Tuning a minibinder against an Alteromonas phosphatase-domain protein

The target was a protein from the bacterium Alteromonas, annotated as containing a tyrosine-specific protein phosphatase domain. The sequence used may be just one domain of it.

Target sequence: MADDNGRFPWFSLYGGKICFGNRPDTASWAPLLSAKVSHIATVQTRDENAADIRHQCLTSGLKWMWVPFETTSISASIEEAFLHQYLREITTVLKDGAHLYLHCDSTLSRCSLLFYALCHYNRLPSDSAYCALHSINPQANALSRRELKWAASLGHAALKG

The binder was a 78-residue minibinder with this starting sequence: QKVYVLRYSDAEILLSLDPKEATLVFRNPEKTFYIKLKMKNEKDRKEALKKFEKEAKKFSPEALELFEEVVEKGFKKQ

Folding the sequences together gives this model.
């Protein structure tokens, strides 16, 4: 989400930049293009109409990544394998210099958890990961300690695999 | 439990081969299928893979391609 000056809360990781915000609407695409976003990651499911964002990315010349993460997936070991792969792929595009914008619903909860897991997967110290999370989502205080511990554990588990 | 995941384009596939259970998950933004088959022995595993291949083929050419690739990845380690 852009600030009052149209600036995105970019976090630099490797040669790339990452942030997250609300699902793009009609007014969102010009600012995203002006910010030189290269990849959109949709952290929403098929039933949430992720295909619409895919279509918009194809029309706009942006690369699309699908990350169908649901909070109910937290306890399912099979879904954890998909989540590990998402972290690996996000890391790969950032190493290639991508400007990556993640989005989910307006709570930003799924993007926040995925980002925090990504920080741990990339071996950021916990305090640095926490600061980075809040630099993008000032309302990340709404996430519980259990959710943050789960996301950190997810990132660490993905390193083992 | 050995779990193999492949993703490319807009699609993802997961193949899990556990001694008692085989699982196949395929997803893209338009449709999903999820199949679990119980196994007792090696013959059941081969039969499950044949059933998975048939279902992937019915589902889409993309699903079949991903399935063939994920099986090849799994069998490289045997």
């Amino acid at each position: 989400m852009a600030d009052d000056n149209g600036r995105f809360p970019w976090f630099s990781l490797y040669g790339g930049k990452i942030c997250f915000g609300n699902r793009p609407d009609t007014a969102s695409w010009a600012p995203l293009l002006s910010a030189k976003v290269s990849h959109i990651a949709t952290v929403q499911t098929r039933d949430e109409n992720a295909a619409d964002i895919r279509h918009q990315c194809l029309t706009s010349g942006l690369k699309w990544m699908w990350v169908p993460f649901e909070t109910t997936s937290i306890s399912a070991s099979i879904e954890e394998a998909f989540l590990h792969q998402y972290l690996r792929e996000i890391t790969t595009v950032l190493k290639d210099g991508a400007h990556l914008y993640l989005h989910c619903d307006s709570t930003l909860s799924r993007c926040s958890l995925l980002f925090y897991a990504l920080c741990h997967y990339n071996r950021l110290p916990s305090d640095s990961a926490y600061c980075a999370l809040h630099s993008i989502n000032p309302q990340a205080n709404a996430l519980s300690r259990r959710e943050l511990k789960w996301a950190a554990s997810l990132g660490h588990a993905a390193l083992k695999g | 439990q050995k779990v193999y995941v492949l993703r490319y384009s807009d699609a993802e596939i997961l193949l899990s081969l556990d001694p008692k259970e085989a699982t196949l998950v395929f997803r893209n933004p338009e449709k999903t299928f999820y199949i679990k088959l119980k196994m007792k022995n090696e013959k059941d595993r081969k039969e499950a893979l044949k059933k998975f291949e048939k279902e992937a083929k019915k589902f889409s050419p993309e699903a079949l391609e991903l399935f063939e690739e994920v099986v090849e990845k799994g069998f490289k380690k045997q």

The site centered on a target helix bearing I78, E79, A81, F82, Q85, Y86 and E89. Beside it lay W64 and W66 on a strand, A50, A51 and R54 on another helix, and loop residues including R46, P68 and I74. The binder faced this surface with a beta sheet and its loops.

In each trial, a script made one or two swaps in the best design so far, the incumbent. All structures and changes in binding described here were computed, and none was measured.

The first trial was R7K+E30K. Binder R7, on the first strand, hydrogen-bonded to the backbone of target W66, lay against Q85 and Y86, and formed a salt bridge with E89. Binder E30, in a loop, only grazed target R46. The variant's predicted association was strongly disfavored relative to the incumbent. It had no reliable pose to inspect, and the loss could not be assigned to either swap.

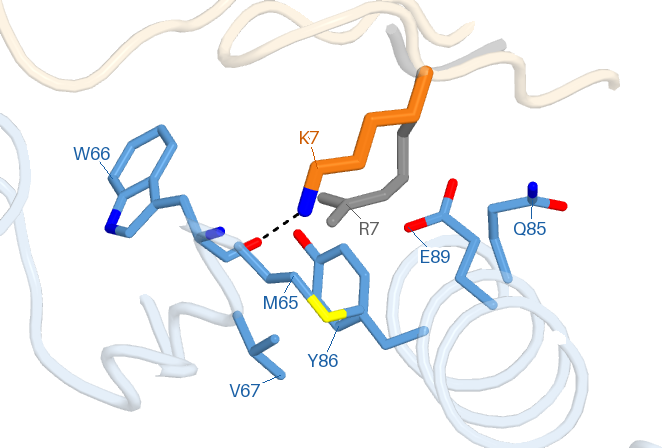
R7K near target W66, Q85, Y86 and E89, with the old side chain gray, the new one orange and target residues blue. Each close-up shows one of several predicted models, with close polar atoms joined by dashes; the description keeps to bonds found in a majority of the models.

Trial 2, R7F+L14M, replaced the same arginine along with binder L14, which rested on target I78 and F82 from the second strand. The pair was expected to lower affinity sharply, and again the binder could not be placed with confidence. Phenylalanine cannot supply arginine's salt bridge or side-chain hydrogen bond, a plausible cost, though the methionine may also have contributed.

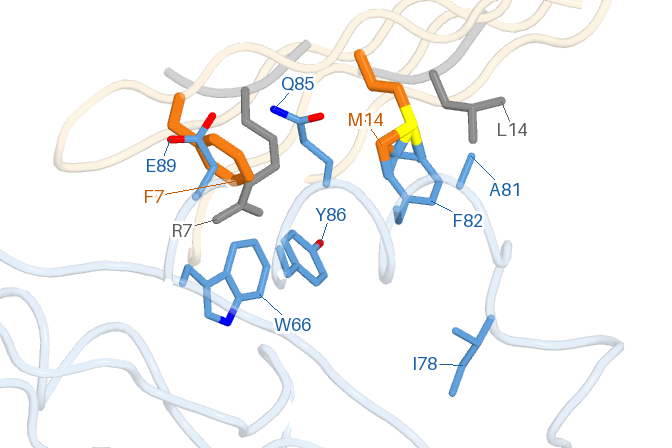
R7F+L14M with target W66, I78, F82, Y86 and E89.

Trial 3 was P29L, in a binder loop where proline sat against target A51, W64 and W66. With the incumbent as the baseline, the swap raised predicted affinity and was carried forward. Leucine kept the same partners, while binder D10 lost its packing against R54 and W64, and binder R27 left W66. A larger, more flexible hydrophobic side chain probably fitted the tryptophan patch well enough to outweigh those losses.

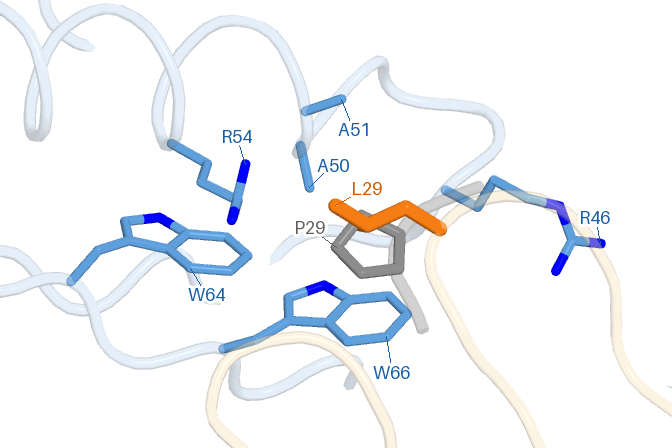
P29L beside target A51, W64 and W66.

Trial 4, Q1E, changed the binder's first residue, which had no lasting contact with the target. Predicted association was on par with the incumbent, which stayed. The glutamate found no partner either, which may be why its charge mattered little. Elsewhere, binder R27 regained contact with W66.

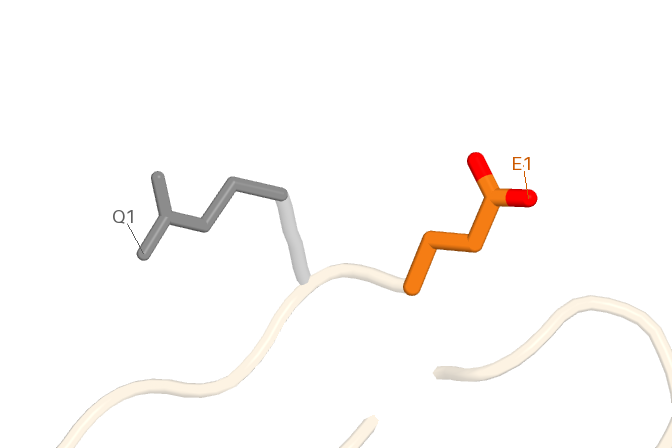
Q1E, with the old binder laid onto the new pose and no target residue close enough to draw.

Trial 5 was L14K+K31L. Binder L14 lay on target I78 and F82, while K31, on the fourth strand, brushed R46. Together the swaps were expected to lower affinity greatly. The new lysine hydrogen-bonded to the I78 backbone and touched A81 and F82, while L31 still only brushed R46. Contact with I78 also passed from binder T23 to Y34. Burying a charge on a hydrophobic surface could explain the drop, but neither swap was tested alone.

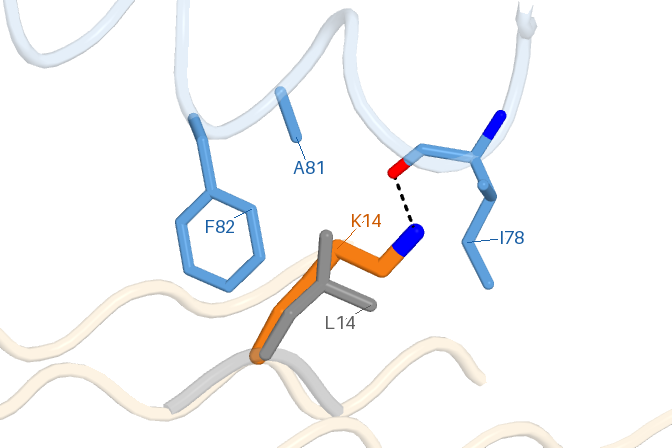
L14K beside target I78, A81 and F82.

Trial 6 was D18S+K31G. Binder D18, on the second strand, had no regular target partner, and K31 just reached R46. Measured against the incumbent's prediction, the pair raised modelled affinity, and both swaps were kept. Neither new residue gained a contact, and binder T32 lost a hydrogen bond to R46. The contacts did not explain the improvement, and the credit could not be divided.

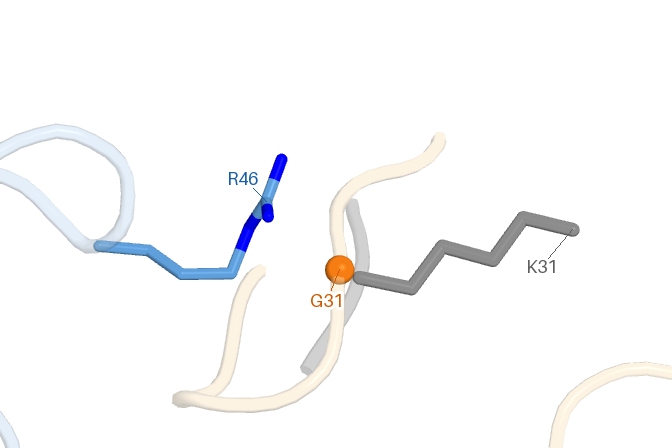
K31G near target R46.

Trial 7, V5I, added a methyl group to a first-strand valine that lay against target A81, F82 and Q85. Predicted association matched that of the incumbent, so valine stayed. Isoleucine touched the same residues, suggesting room for the extra carbon but little reward for it.

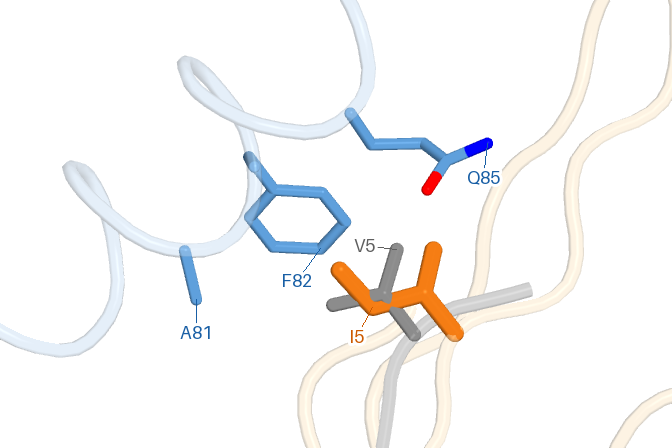
V5I against target A81, F82 and Q85.

Trial 8 was S9E, at a binder loop serine on the fringe of target W64 and W66. The swap was expected to leave affinity essentially intact, and was not kept. Glutamate did form a salt bridge with R54 and lean on W64. Surface salt bridges often barely repay the cost of shedding water, which may have been the case here.

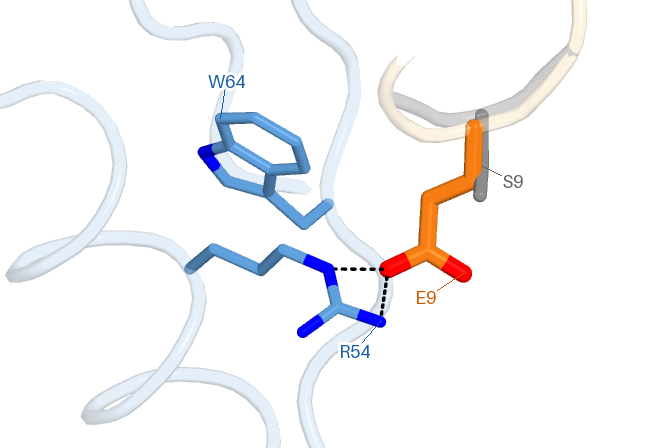
S9E with target R54 and W64.

Trial 9, L14G, removed the binder side chain resting on target I78 and F82. Relative to the incumbent, it raised predicted affinity and was carried forward. Glycine itself hardly reached the target, but the contacts around it shifted. Binder Q1 gained a hydrogen bond to S77, and V3 settled against S77 and I78, while V5 left Q85, and V25 and R27 left F82. Leucine's bulk may have propped the sheet away from a better seating. That would fit the failed variants with methionine or lysine here, although each carried another swap.

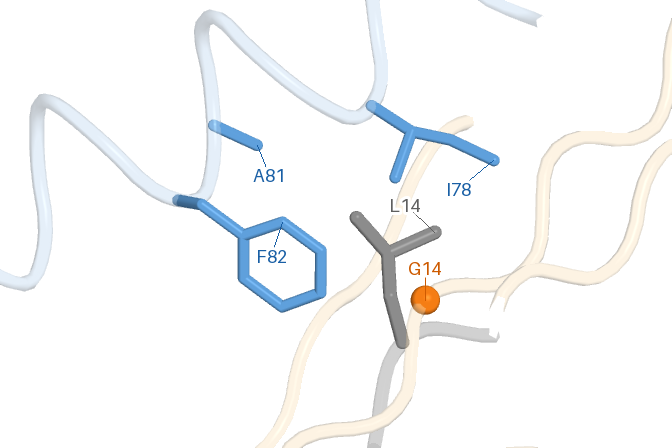
L14G opposite target I78, A81 and F82.

Trial 10 was R7K alone. Binder R7 still held the W66 backbone and E89, and lay against F82, Q85 and Y86. Predicted association was on par with the incumbent, and arginine stayed. Lysine kept the hydrogen bond and salt bridge, apparently the main job here, though it lost F82 and binder L29 slipped off A50. This cast suspicion on E30K in the first trial, but the binder had changed since then, so the comparison was imperfect.

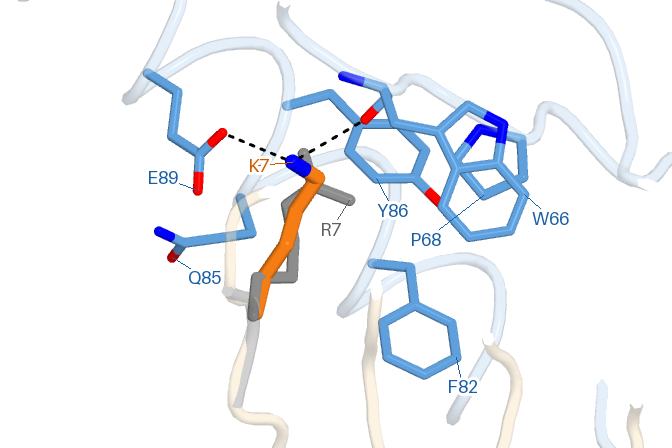
R7K with target W66, F82, Q85, Y86 and E89.

Trial 11, T23V, replaced a third-strand threonine touching target S75 and I78. It was expected to leave affinity about where it was, and was set aside. Valine, with nearly the same shape, kept I78 and lost S75. The threonine hydroxyl therefore seemed to add little.

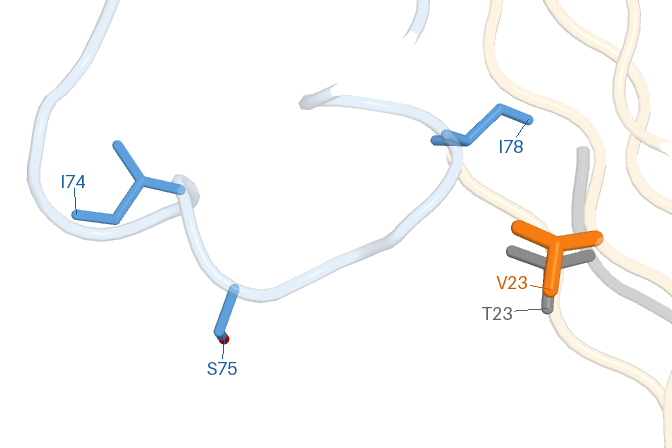
T23V near target I74, S75 and I78.

Trial 12 was E12L. Binder E12, on the second strand, lay against target P68, F82 and Y86, and hydrogen-bonded to Y86. With the incumbent as the baseline, the swap lowered predicted affinity. Leucine still touched both aromatic rings but lost P68 and the hydrogen bond, and binder R7 left F82. New packing by binder V3, V5 and V25 did not compensate. Despite its greasy surroundings, this position seemed to need a polar partner for the tyrosine hydroxyl.

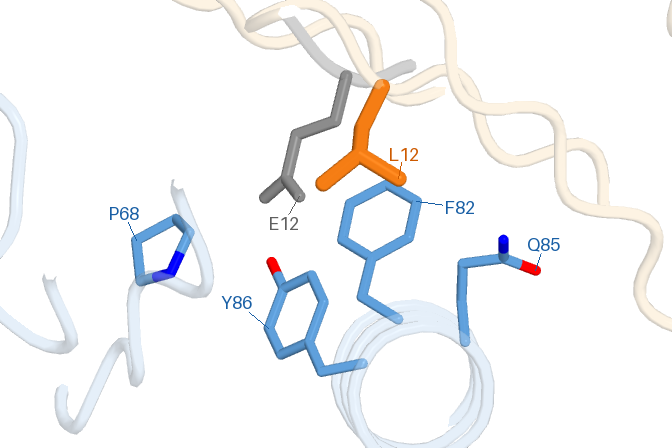
E12L beside target P68, F82 and Y86.

Trial 13 revisited V5I, with binder V5 now touching only target A81 and F82. Predicted association was again level with the incumbent, which stayed. Isoleucine reached back to Q85, but that contact appeared to be worth little.

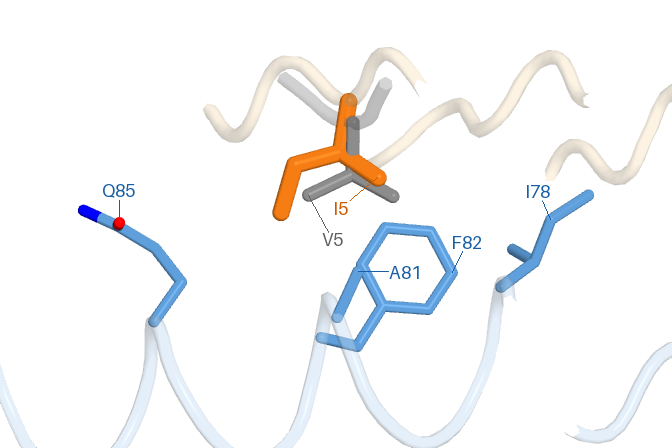
V5I with target I78, A81, F82 and Q85.

Trial 14 was Q1M, at a binder glutamine that now hydrogen-bonded to target S77. The swap was expected to preserve affinity, and was not adopted. Methionine traded the hydrogen bond for simple contact with S77, and binder R27 picked up W66. A bond at a probably mobile chain end seemed easy to replace.

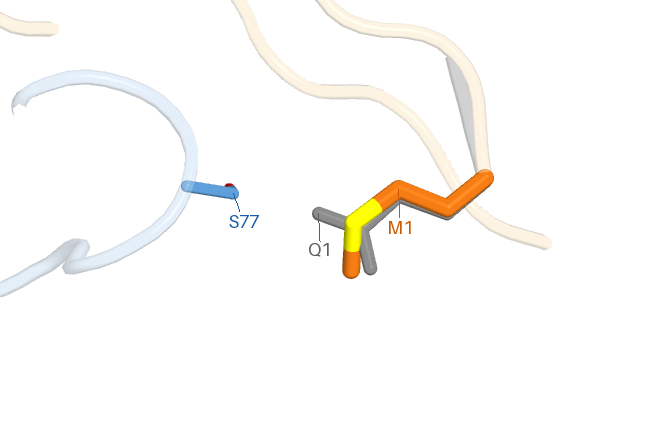
Q1M next to target S77.

Trial 15 was I13T+I35E. These binder isoleucines, on the second and fourth strands, made only glancing contact with target F82 and I74, respectively. Against the incumbent, the pair cut predicted affinity steeply, leaving no trustworthy pose. Side chains alternate faces along a strand, so both probably pointed into the binder's own core. Polar replacements could have disturbed the fold, though either swap might have been responsible.

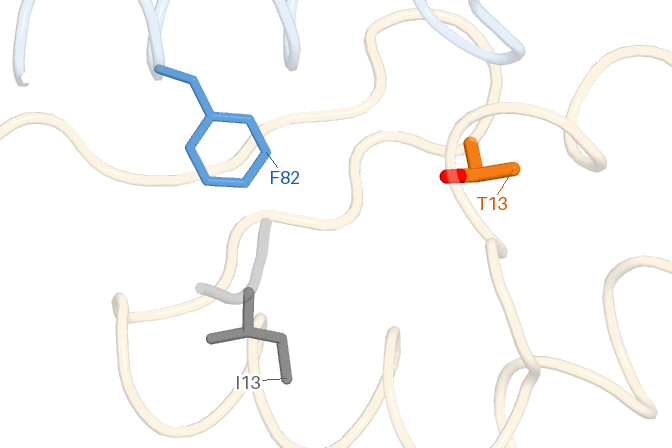
I13T near target F82, with the variant laid onto the earlier design's pose.

Trial 16, L15Q, changed a second-strand leucine that only skimmed target I78. The variant's predicted association was heavily disfavored relative to the incumbent. Glutamine skimmed I78 too, so the interface contacts offered no explanation. Like I13, L15 probably faced inward and supported the sheet from behind.

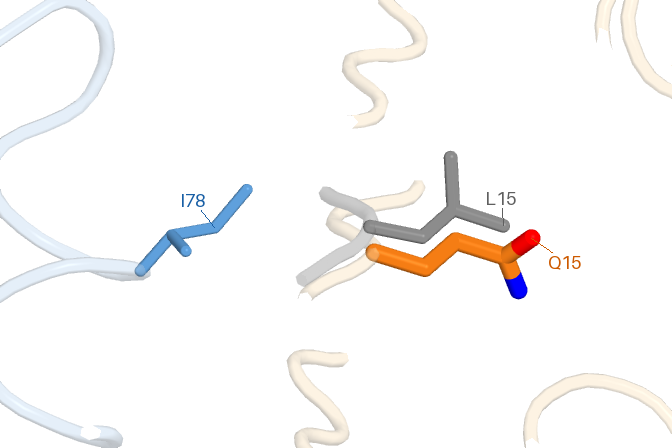
L15Q near target I78.

Trial 17 was V5I+E62R. Binder V5 touched target A81 and F82, while E62, on the binder's second helix, had no consistent target contact. The pair was expected to leave affinity intact, and the incumbent stood. Isoleucine again added Q85, and R62 found no partner, so the charge reversal was probably too remote to matter.

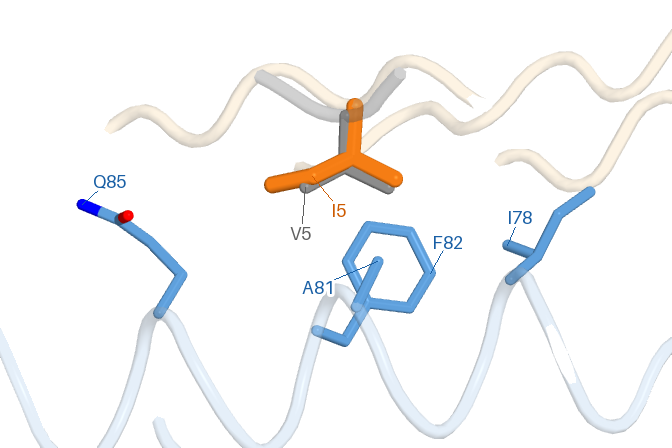
V5I alongside target A81, F82 and Q85.

Trial 18 was E12W+S16M. Binder E12 hydrogen-bonded to target Y86 and touched P68 and F82, while S16, on the same strand, lay against I78. Compared with the incumbent, the pair lowered predicted affinity drastically. Tryptophan contacted F82, Q85, Y86 and E89 and took over the W66 backbone hydrogen bond from binder R7, but the bond to Y86 was gone. Methionine touched S77 and I78, and binder V3 left S77. Losing the Y86 bond echoed E12L, and crowding may have added to the cost, though S16M could share the blame.

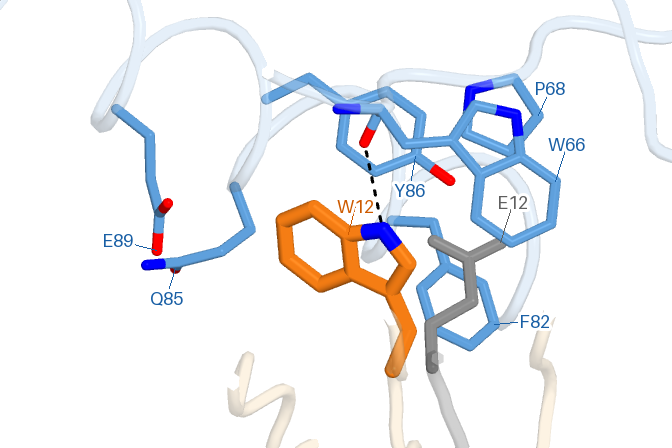
E12W among target W66, F82, Q85, Y86 and E89.

The best design overall was the one from trial 9, carrying L14G+D18S+P29L+K31G. It was predicted to bind far better than the start, with a confidently modelled interface.

Final sequence: QKVYVLRYSDAEIGLSLSPKEATLVFRNLEGTFYIKLKMKNEKDRKEALKKFEKEAKKFSPEALELFEEVVEKGFKKQ

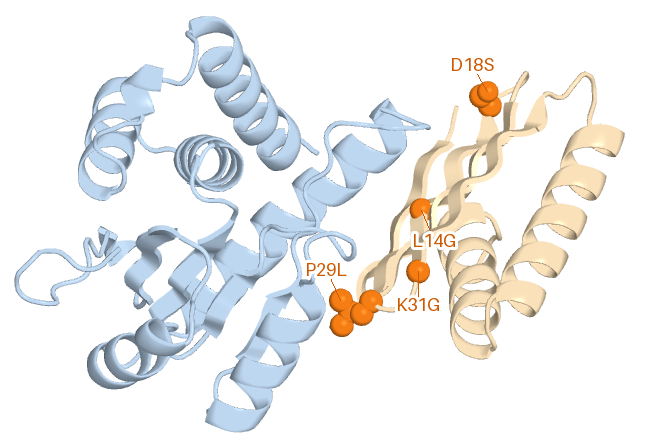
The final complex, with the target pale blue, the binder pale orange and side chains that differ from the start as orange spheres.

The predictions favored a sheet seated closely on the target helix, with glycine at binder position 14 opposite I78 and F82. Around it, modest side chains at 3, 5, 16, 23 and 25 covered the stretch from S75 to F82. Position 7 suited a long, positive side chain reaching both E89 and the W66 backbone, position 12 a glutamate bonded to Y86, and position 29 a leucine against A51, W64 and W66. At the edge, binder R27 paired with target E70 and E79, while Y34 and K36 held I74. S18 and G31 were favored as a pair, for unclear reasons.

The predictions argued against bulk at binder position 14, hydrophobic replacements at 12, and polar residues at 15 and perhaps at 13 and 35. They gave no clear reward for extra contacts with target R54 or Q85.